An antibody Fv against a FeoA-like domain

The surface this antibody covers is made mainly of two short helices, a strand and the adjoining loops, with arginines standing around a hydrophobic patch. It belongs to a ferrous iron transporter FeoA-like domain-containing protein from the FCB group of bacteria. All structures and outcomes here are computed rather than measured, so the effects on binding are predictions that no experiment has tested.

The target sequence is: MERVNLTMMKSGDRGTVTEINGGQRVKARLGALGIRPGAKITKKSSQLLRGPVTIGMGNTQAAIGFGMAKKIIVDLEQ

The starting design is: VH: EVQLVESGGGLIQPGGSLRLSCAASGFTFSSYDMSWVRQAPGKGLEWVSVILDDGEIGYADSVKGRFTISRDNSKNTLYLQMSSLRAEDTAVYYCARLESTNFDYWGQGTMVTVSS VL: DIQMTQSPFTLSASVGDRVTITCRASQSILLDLNWYQQKPGKAPKLLIYAHDNLASGVPSRFSGSESGTDFTLTISSLQPEDFATYYCQQTFDGRYTFGQGTKVEIK

Structure prediction before any mutation:
């Protein structure tokens, strides 16, 4: 398993969130979206211009800005 | 210490062209995204363009097709080639360093005036 | 497109006052909001990034907070060097939109 931040994932990549590098407010806001250690995610799309990263979690999706996405650490599936 | 020094501003007629430069020092230039931000006299800040450390480029809609951002990592220099200039492009142009999504260091700016 | 609306446009205050500036995003930007300070004739200076993180060298009297799409910059006790214009900036979508600015003036 390669450990990367969310911005390093390519469209279609799958992974498991392992760590959120941020304070309590960051963790709470991401947790409300279902993004917490152990969550399984799929990278849907991202914009080339440092735009938001869209991820899927089961039947739901979330758009995460580039700066916050750098704080989300993922074990990448191969 | 991080320093950014813009140059190349001046008075130009509408439709004209002008090239801005930003000399960078005090950090590993090739490792950072760089940006131009402008401010019309008495007005607020407006993002213009970004060039990433890997060379990818973004533009604000208001300048797309008229401005070209570039960098020369061997000279630690950021450029903005402006063409088809309009009166609304009149502004102080700032060079800024981007750390993640944060504009953490700015130059003092260079003034561009587009007037007949 | 994401619009950033600051209020007030101008604020008069005295040294020692608690000052609050509000920035509203037209849609969710999560916590992706920066604050900048600009003094006349000078370049902007980063104060706060990612809504509540102080940039290096910024005094602790500056703080940031949020509720939904409303973001607040607070100066707990205004100092003479704090009279300036303050800009918020969203960083969510790669377009880096600034608010129109709030000028803090001597009362």
């Amino acid at each position: 398993m390669e450990r990367v931040n969310l911005t390093m994932m390519k469209s279609g990549d799958r992974g498991t969130v392992t760590e959120i590098n941020g304070g309590q407010r960051v963790k709470a806001r991401l947790g409300a979206l279902g993004i917490r250690p152990g969550a399984k995610i799929t990278k849907k799309s991202s914009q080339l211009l440092r735009g938001p990263v869209t991820i899927g979690m089961g039947n739901t999706q979330a758009a995460i800005g580039f700066g916050m996405a750098k704080k989300i650490i993922v074990d990448l599936e191969q | 210490e991080v320093q950014l020094v813009e140059s190349g501003g001046g008075l130009i007629q509408p439709g004209g062209s002008l090239r801005l430069s930003c000399a960078a020092s005090g950090f590993t230039f090739s490792s950072y995204d760089m940006s131009w931000v402008r401010q019309a006299p008495g007005k607020g800040l407006e993002w213009v363009s970004v060039i990433l450390d890997d060379g990818e480029i973004g533009y604000a809609d208001s300048v797309k097709g008229r401005f070209t951002i570039s960098r020369d990592n061997s000279k630690n220099t950021l450029y903005l080639q402006m063409s088809s200039l309009r009166a609304e492009d009149t502004a102080v142009y700032y060079c800024a360093r981007l750390e993640s999504t944060n504009f953490d260091y700015w130059g003092q700016g260079t003034m561009v005036t587009v007037s007949s | 497109d994401i619009q950033m609306t600051q209020s007030p446009f101008t604020l008069s205050a005295s040294v020692g006052d608690r000052v609050t500036i509000t920035c509203r995003a037209s849609q969710s930007i999560l916590l992706d909001l920066n604050w900048y300070q600009q003094k006349p004739g000078k370049a902007p200076k980063l104060l706060i990034y990612a809504h509540d993180n102080l940039a290096s060298g910024v005094p602790s009297r500056f703080s940031g907070s949020e509720s939904g799409t409303d973001f607040t910059l607070t100066i707990s006790s205004l100092q003479p060097e704090d009279f300036a214009t303050y800009y918020c900036q969203q960083t969510f979508d790669g377009r880096y939109t600034f608010g129109q600015g709030t000028k803090v003036e001597i009362k």

Numbering runs sequentially along each chain. Binder residues carry VH or VL, and the others are the target's. At the outset, VL L30, L31 and F92 cover the hydrophobic patch, VL E66 pairs with target R25 and R29, and VH D33 pairs with target R50. Each trial is compared with the template, the best design so far.

Trial 1 combines VH G58N with VL F92Y, and the modelled interaction gets much weaker. VL F92 lies against target P52, A63, I64 and G65. Tyrosine hydrogen-bonds to the A63 backbone but loses I64, so its hydroxyl may fit this snug site poorly. VH N58 settles against L49 and could share the blame.

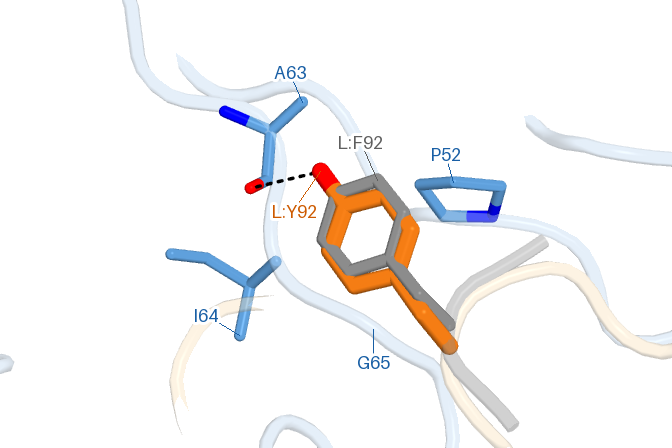
VL F92Y beside target P52, A63, I64 and G65, with the old side chain gray, the new one orange and the target blue. These views use one predicted model apiece and draw its polar contacts as dashes; the text follows the consensus of the predictions, so the two can differ.

In trial 2, VH T101V and VL H51F are predicted to stabilize the complex. Valine keeps threonine's contact with target F66, and phenylalanine keeps histidine's with R25. Less polar side chains plausibly suit an aromatic ring and an arginine's hydrocarbon stem. VH D53 also gains a salt bridge to R50. Both replacements enter the template.

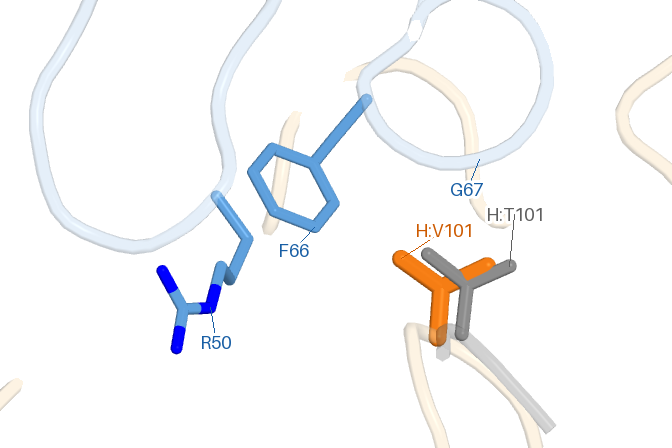
VH T101V with target R50, F66 and G67.

Trial 3 brings VH G58E and VL L31R, and the modelled interaction becomes far weaker. No reliable pose emerges, so the new contacts are unknown. VL L31 rests on target V26, R29 and M68, where an arginine would presumably meet both hydrophobic surface and like charge.

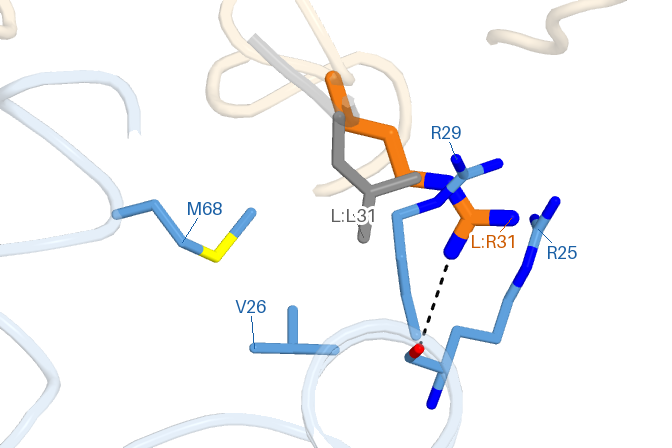
VL L31R with target R25, V26, R29 and M68.

Trial 4 pairs VH G58E with VL Y96R and is predicted to destabilize the complex. The glutamate lies against target L49, and the arginine hydrogen-bonds to that residue's backbone. However, the tyrosine it replaces grazes R50, so the added positive charge may be unwelcome.

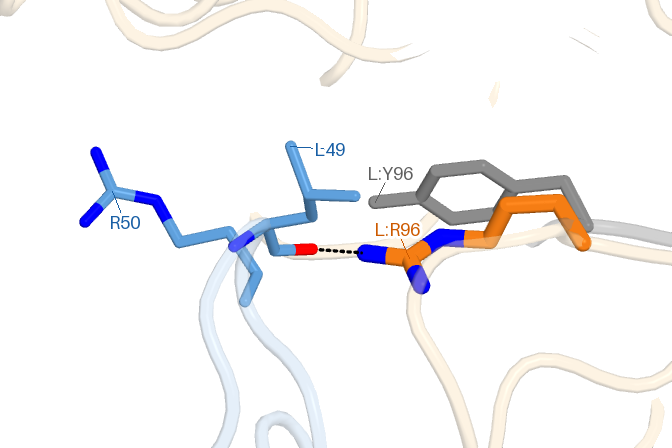
VL Y96R near target L49 and R50.

With VL N53W and VL Y96E in trial 5, the modelled interaction gets weaker. Tryptophan trades a faint contact with target K71 for one with G23, and glutamate finds no lasting partner, although VH E56 gains contacts with L48 and L49. Since both charges at VL 96 accompany losses, the tyrosine itself may matter.

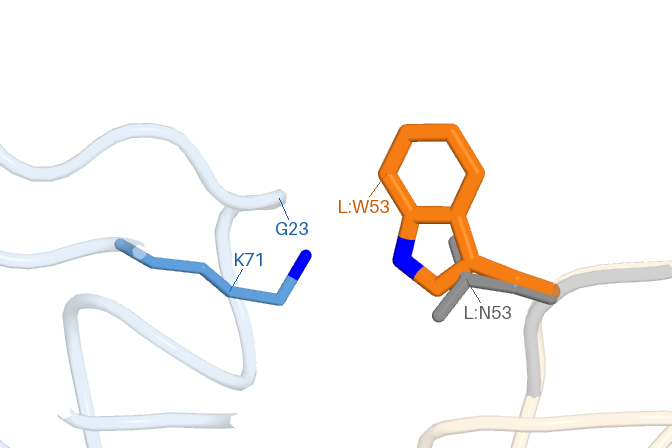
VL N53W with target G23 and K71.

Trial 6 introduces VH D33Y and VH L52F, leaving the modelled interaction about the same. Phenylalanine covers target L49 and R50 as leucine does, while tyrosine gives up the salt bridge to R50. VH D54 and E56 now pair with that arginine, which may compensate. The template stays.

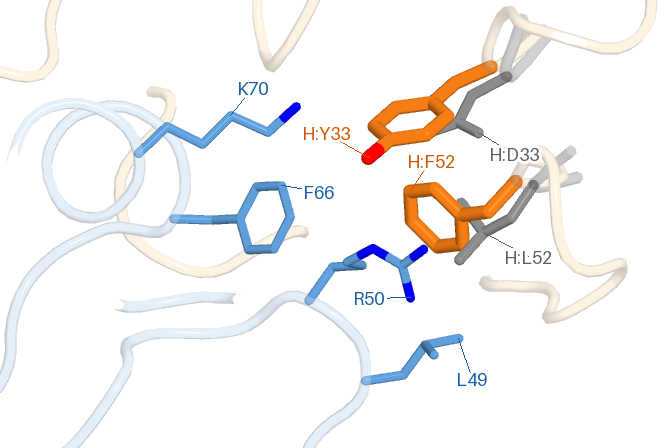
VH L52F and VH D33Y with target L49, R50, F66 and K70.

For trial 7, VH D54N and VL L33V make the modelled interaction stronger. Neither position touches the target steadily, before or after, so contacts do not explain the gain. An effect on loop shape is possible. Both are carried forward.

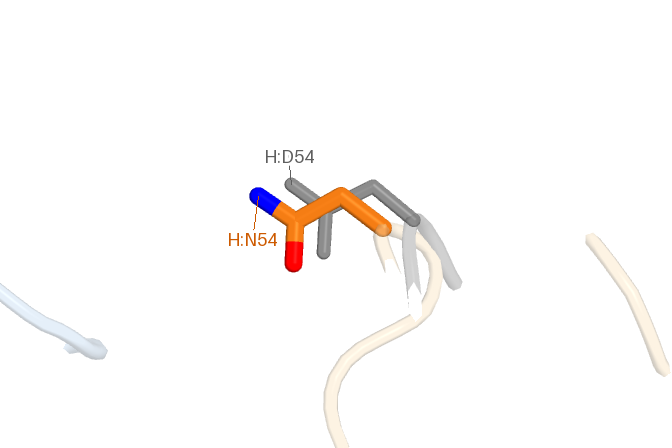
VH D54N, with no target residue close enough to be drawn.

VH D33R and VL D93M, in trial 8, are predicted to destabilize the complex greatly. Methionine makes closer contact with target P52 than aspartate does. At VH 33, though, a salt bridge to R50 gives way to two neighbouring positive charges, the likelier cause of the loss.

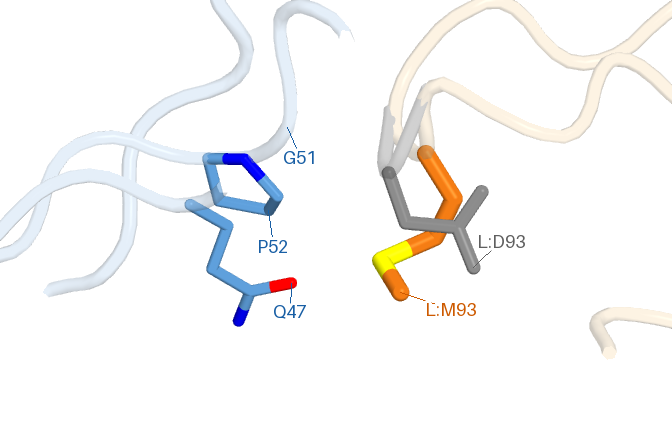
VL D93M with target Q47, G51 and P52.

Trial 9 makes VL L31D and VL G94Y, and the modelled interaction weakens sharply. Of leucine's partners, target R25, V26, R29 and M68, aspartate keeps only M68. Tyrosine reaches L49, and VL D52 takes over the R25 salt bridge from VL E66. Despite the nearby arginines, VL 31 seems to need hydrophobic bulk more than negative charge.

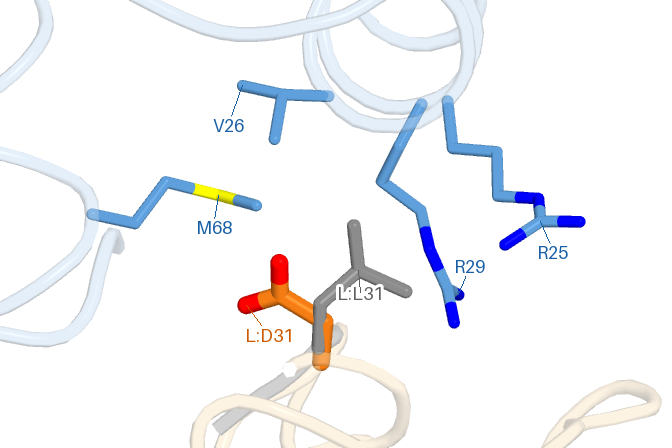
VL L31D with target R25, V26, R29 and M68.

In trial 10, VH D33E with VL L31V gives a much weaker modelled interaction. Glutamate preserves the salt bridge to target R50, but the shorter valine misses R25 and V26. Salt bridges from VH D53 to R50 and from VL E66 to R25 also disappear. Even conservative changes in length apparently disturb the fit.

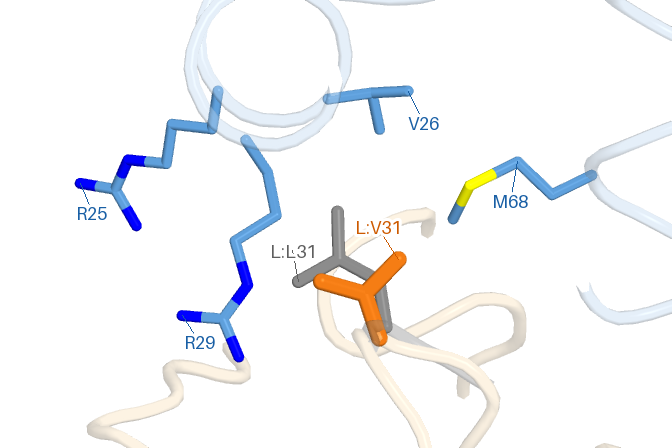
VL L31V with target R25, V26, R29 and M68.

Trial 11, VH L52H with VL D93R, is predicted to destabilize the complex. Histidine retains leucine's contacts with target L49 and R50, and arginine adds a hydrogen bond to Q47 and packing against P52. The cost may come from a more polar cover for L49, or from turning a negative charge positive near R50.

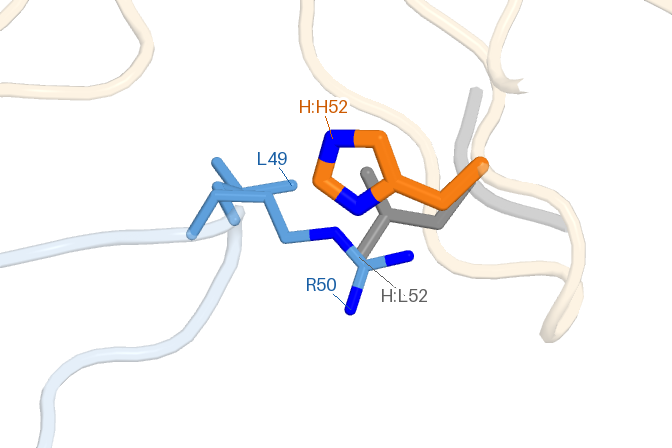
VH L52H with target L49 and R50.

With VL L30W and VL G94N in trial 12, the modelled interaction gets far weaker. Tryptophan keeps target L33 and M68, adds target R29 and L30, and hydrogen-bonds to the A63 backbone, but loses I64. Asparagine touches L49 and bonds to the L48 backbone. Despite these additions, either larger side chain may distort the fit.

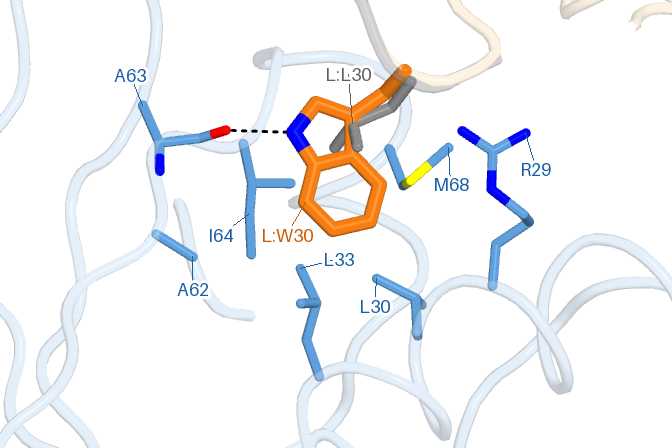
VL L30W among target R29, L30, L33, A62, A63, I64 and M68.

Trial 13 combines VH D33A and VL F51I, which are predicted to destabilize the complex severely. Alanine cannot form the salt bridge to target R50, and isoleucine only brushes R25, where the flat ring lay against it. VL L30 also loses I64, and VL L31 loses R25 and V26, suggesting that the light chain shifts on the patch.

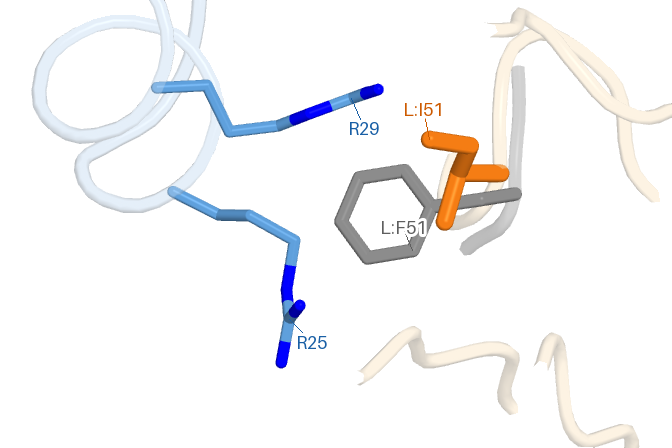
VL F51I with target R25 and R29.

In trial 14, VL V33L and VL D93F leave the modelled interaction essentially unchanged. The restored leucine makes no steady target contact, and phenylalanine, like aspartate, only skims P52. Both positions may be tolerant, or their effects may cancel. The template keeps valine and aspartate.

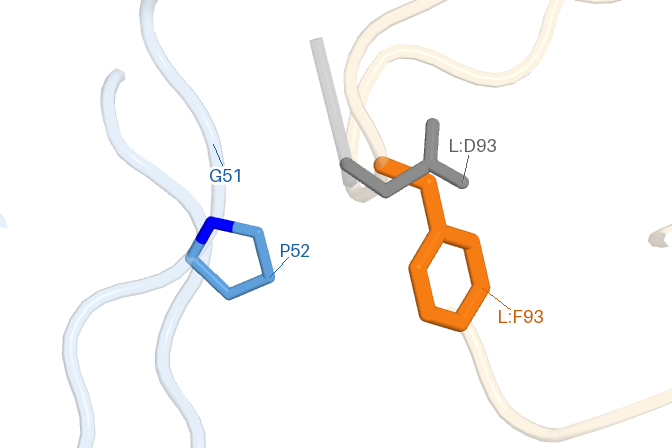
VL D93F near target G51 and P52.

Trial 15 introduces VL L31I and VL N53S, and the modelled interaction becomes much weaker. Isoleucine holds target V26, R29 and M68 but loses R25, while neighbouring VL L30 loses M68. Serine drops only a faint contact with K71. Isoleucine matches leucine in size, so branching next to the backbone may be the problem.

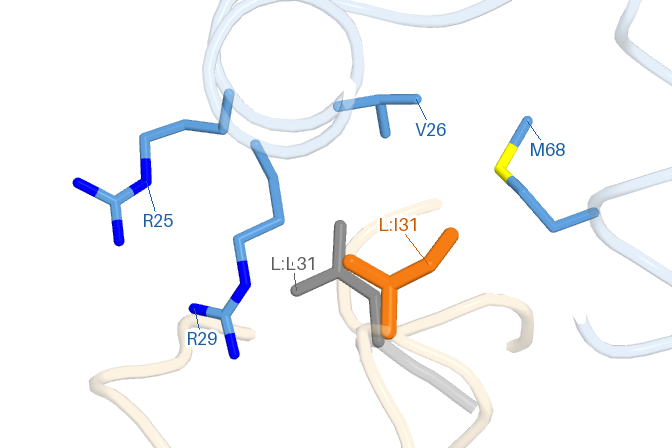
VL L31I with target R25, V26, R29 and M68.

VH D53P and VH I57P, in trial 16, are predicted to stabilize the complex. Proline at VH 53 gives up a salt bridge to target R50, and VH 57 still only grazes L49. Elsewhere, VH E56 settles against L49 and VL G94 forms a backbone-to-backbone hydrogen bond with R50. The prolines may hold CDR-H2 in a favorable shape, and both join the template.

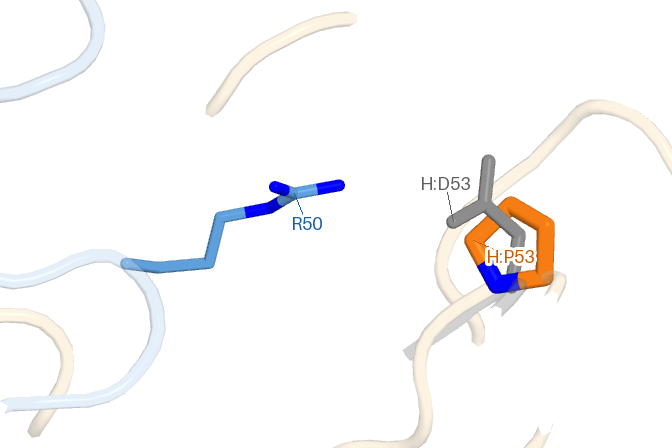
VH D53P beside target R50.

Trial 17 makes VH L52K and VH P53A, and the modelled interaction weakens greatly. Lysine still touches target L49 but puts a positive charge beside R50, where leucine offers neutral packing. Alanine loses proline's light contact with R50 and may loosen the loop. Repulsion is a plausible cause, though the two effects are not separated.

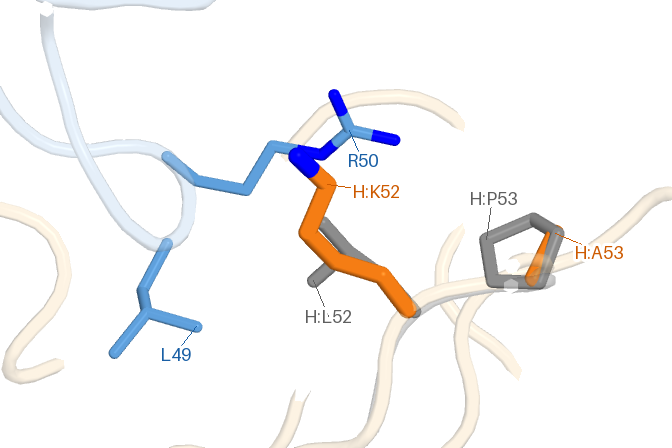
VH L52K and VH P53A with target L49 and R50.

The best design overall comes from trial 16. It carries VH D53P, D54N, I57P and T101V with VL L33V and H51F. Its interface is modelled with confidence, and its predicted interaction is far stronger than that of the starting design.

The final design is: VH: EVQLVESGGGLIQPGGSLRLSCAASGFTFSSYDMSWVRQAPGKGLEWVSVILPNGEPGYADSVKGRFTISRDNSKNTLYLQMSSLRAEDTAVYYCARLESVNFDYWGQGTMVTVSS VL: DIQMTQSPFTLSASVGDRVTITCRASQSILLDVNWYQQKPGKAPKLLIYAFDNLASGVPSRFSGSESGTDFTLTISSLQPEDFATYYCQQTFDGRYTFGQGTKVEIK

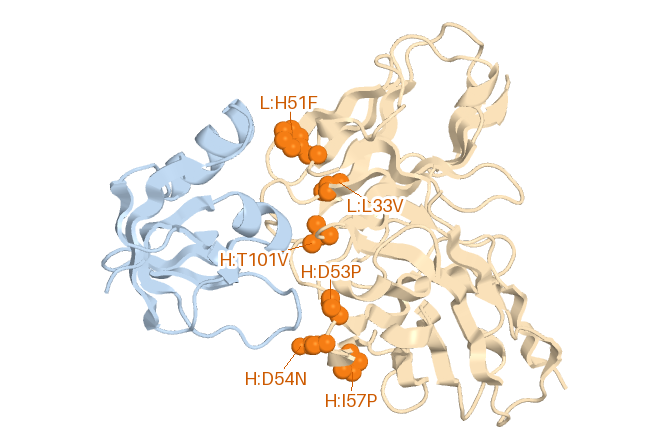
The whole final complex, with the target pale blue, the binder pale orange and side chains that differ from the start as orange spheres.

Because the replacements come in pairs, single-position preferences remain inferences. On the patch around target V26, L33, I64 and M68, the predictions favor leucines at VL 30 and 31, with phenylalanine at VL 92 against P52 and the strand. Every alternative tried at these positions accompanies a large predicted loss. They also favor an aromatic ring at VL 51 against target R25, glutamate at VL 66 for R25 and R29, and valine at VH 101 against F66.

Around target L49 and R50, the predictions favor an acidic partner, here VH D33, a hydrophobic side chain at VH 52, glycine at VL 94 and the prolines in CDR-H2. They argue against positive charge near R50, against changing the size or branching of the central leucines, and against trading close hydrophobic packing for extra hydrogen bonds.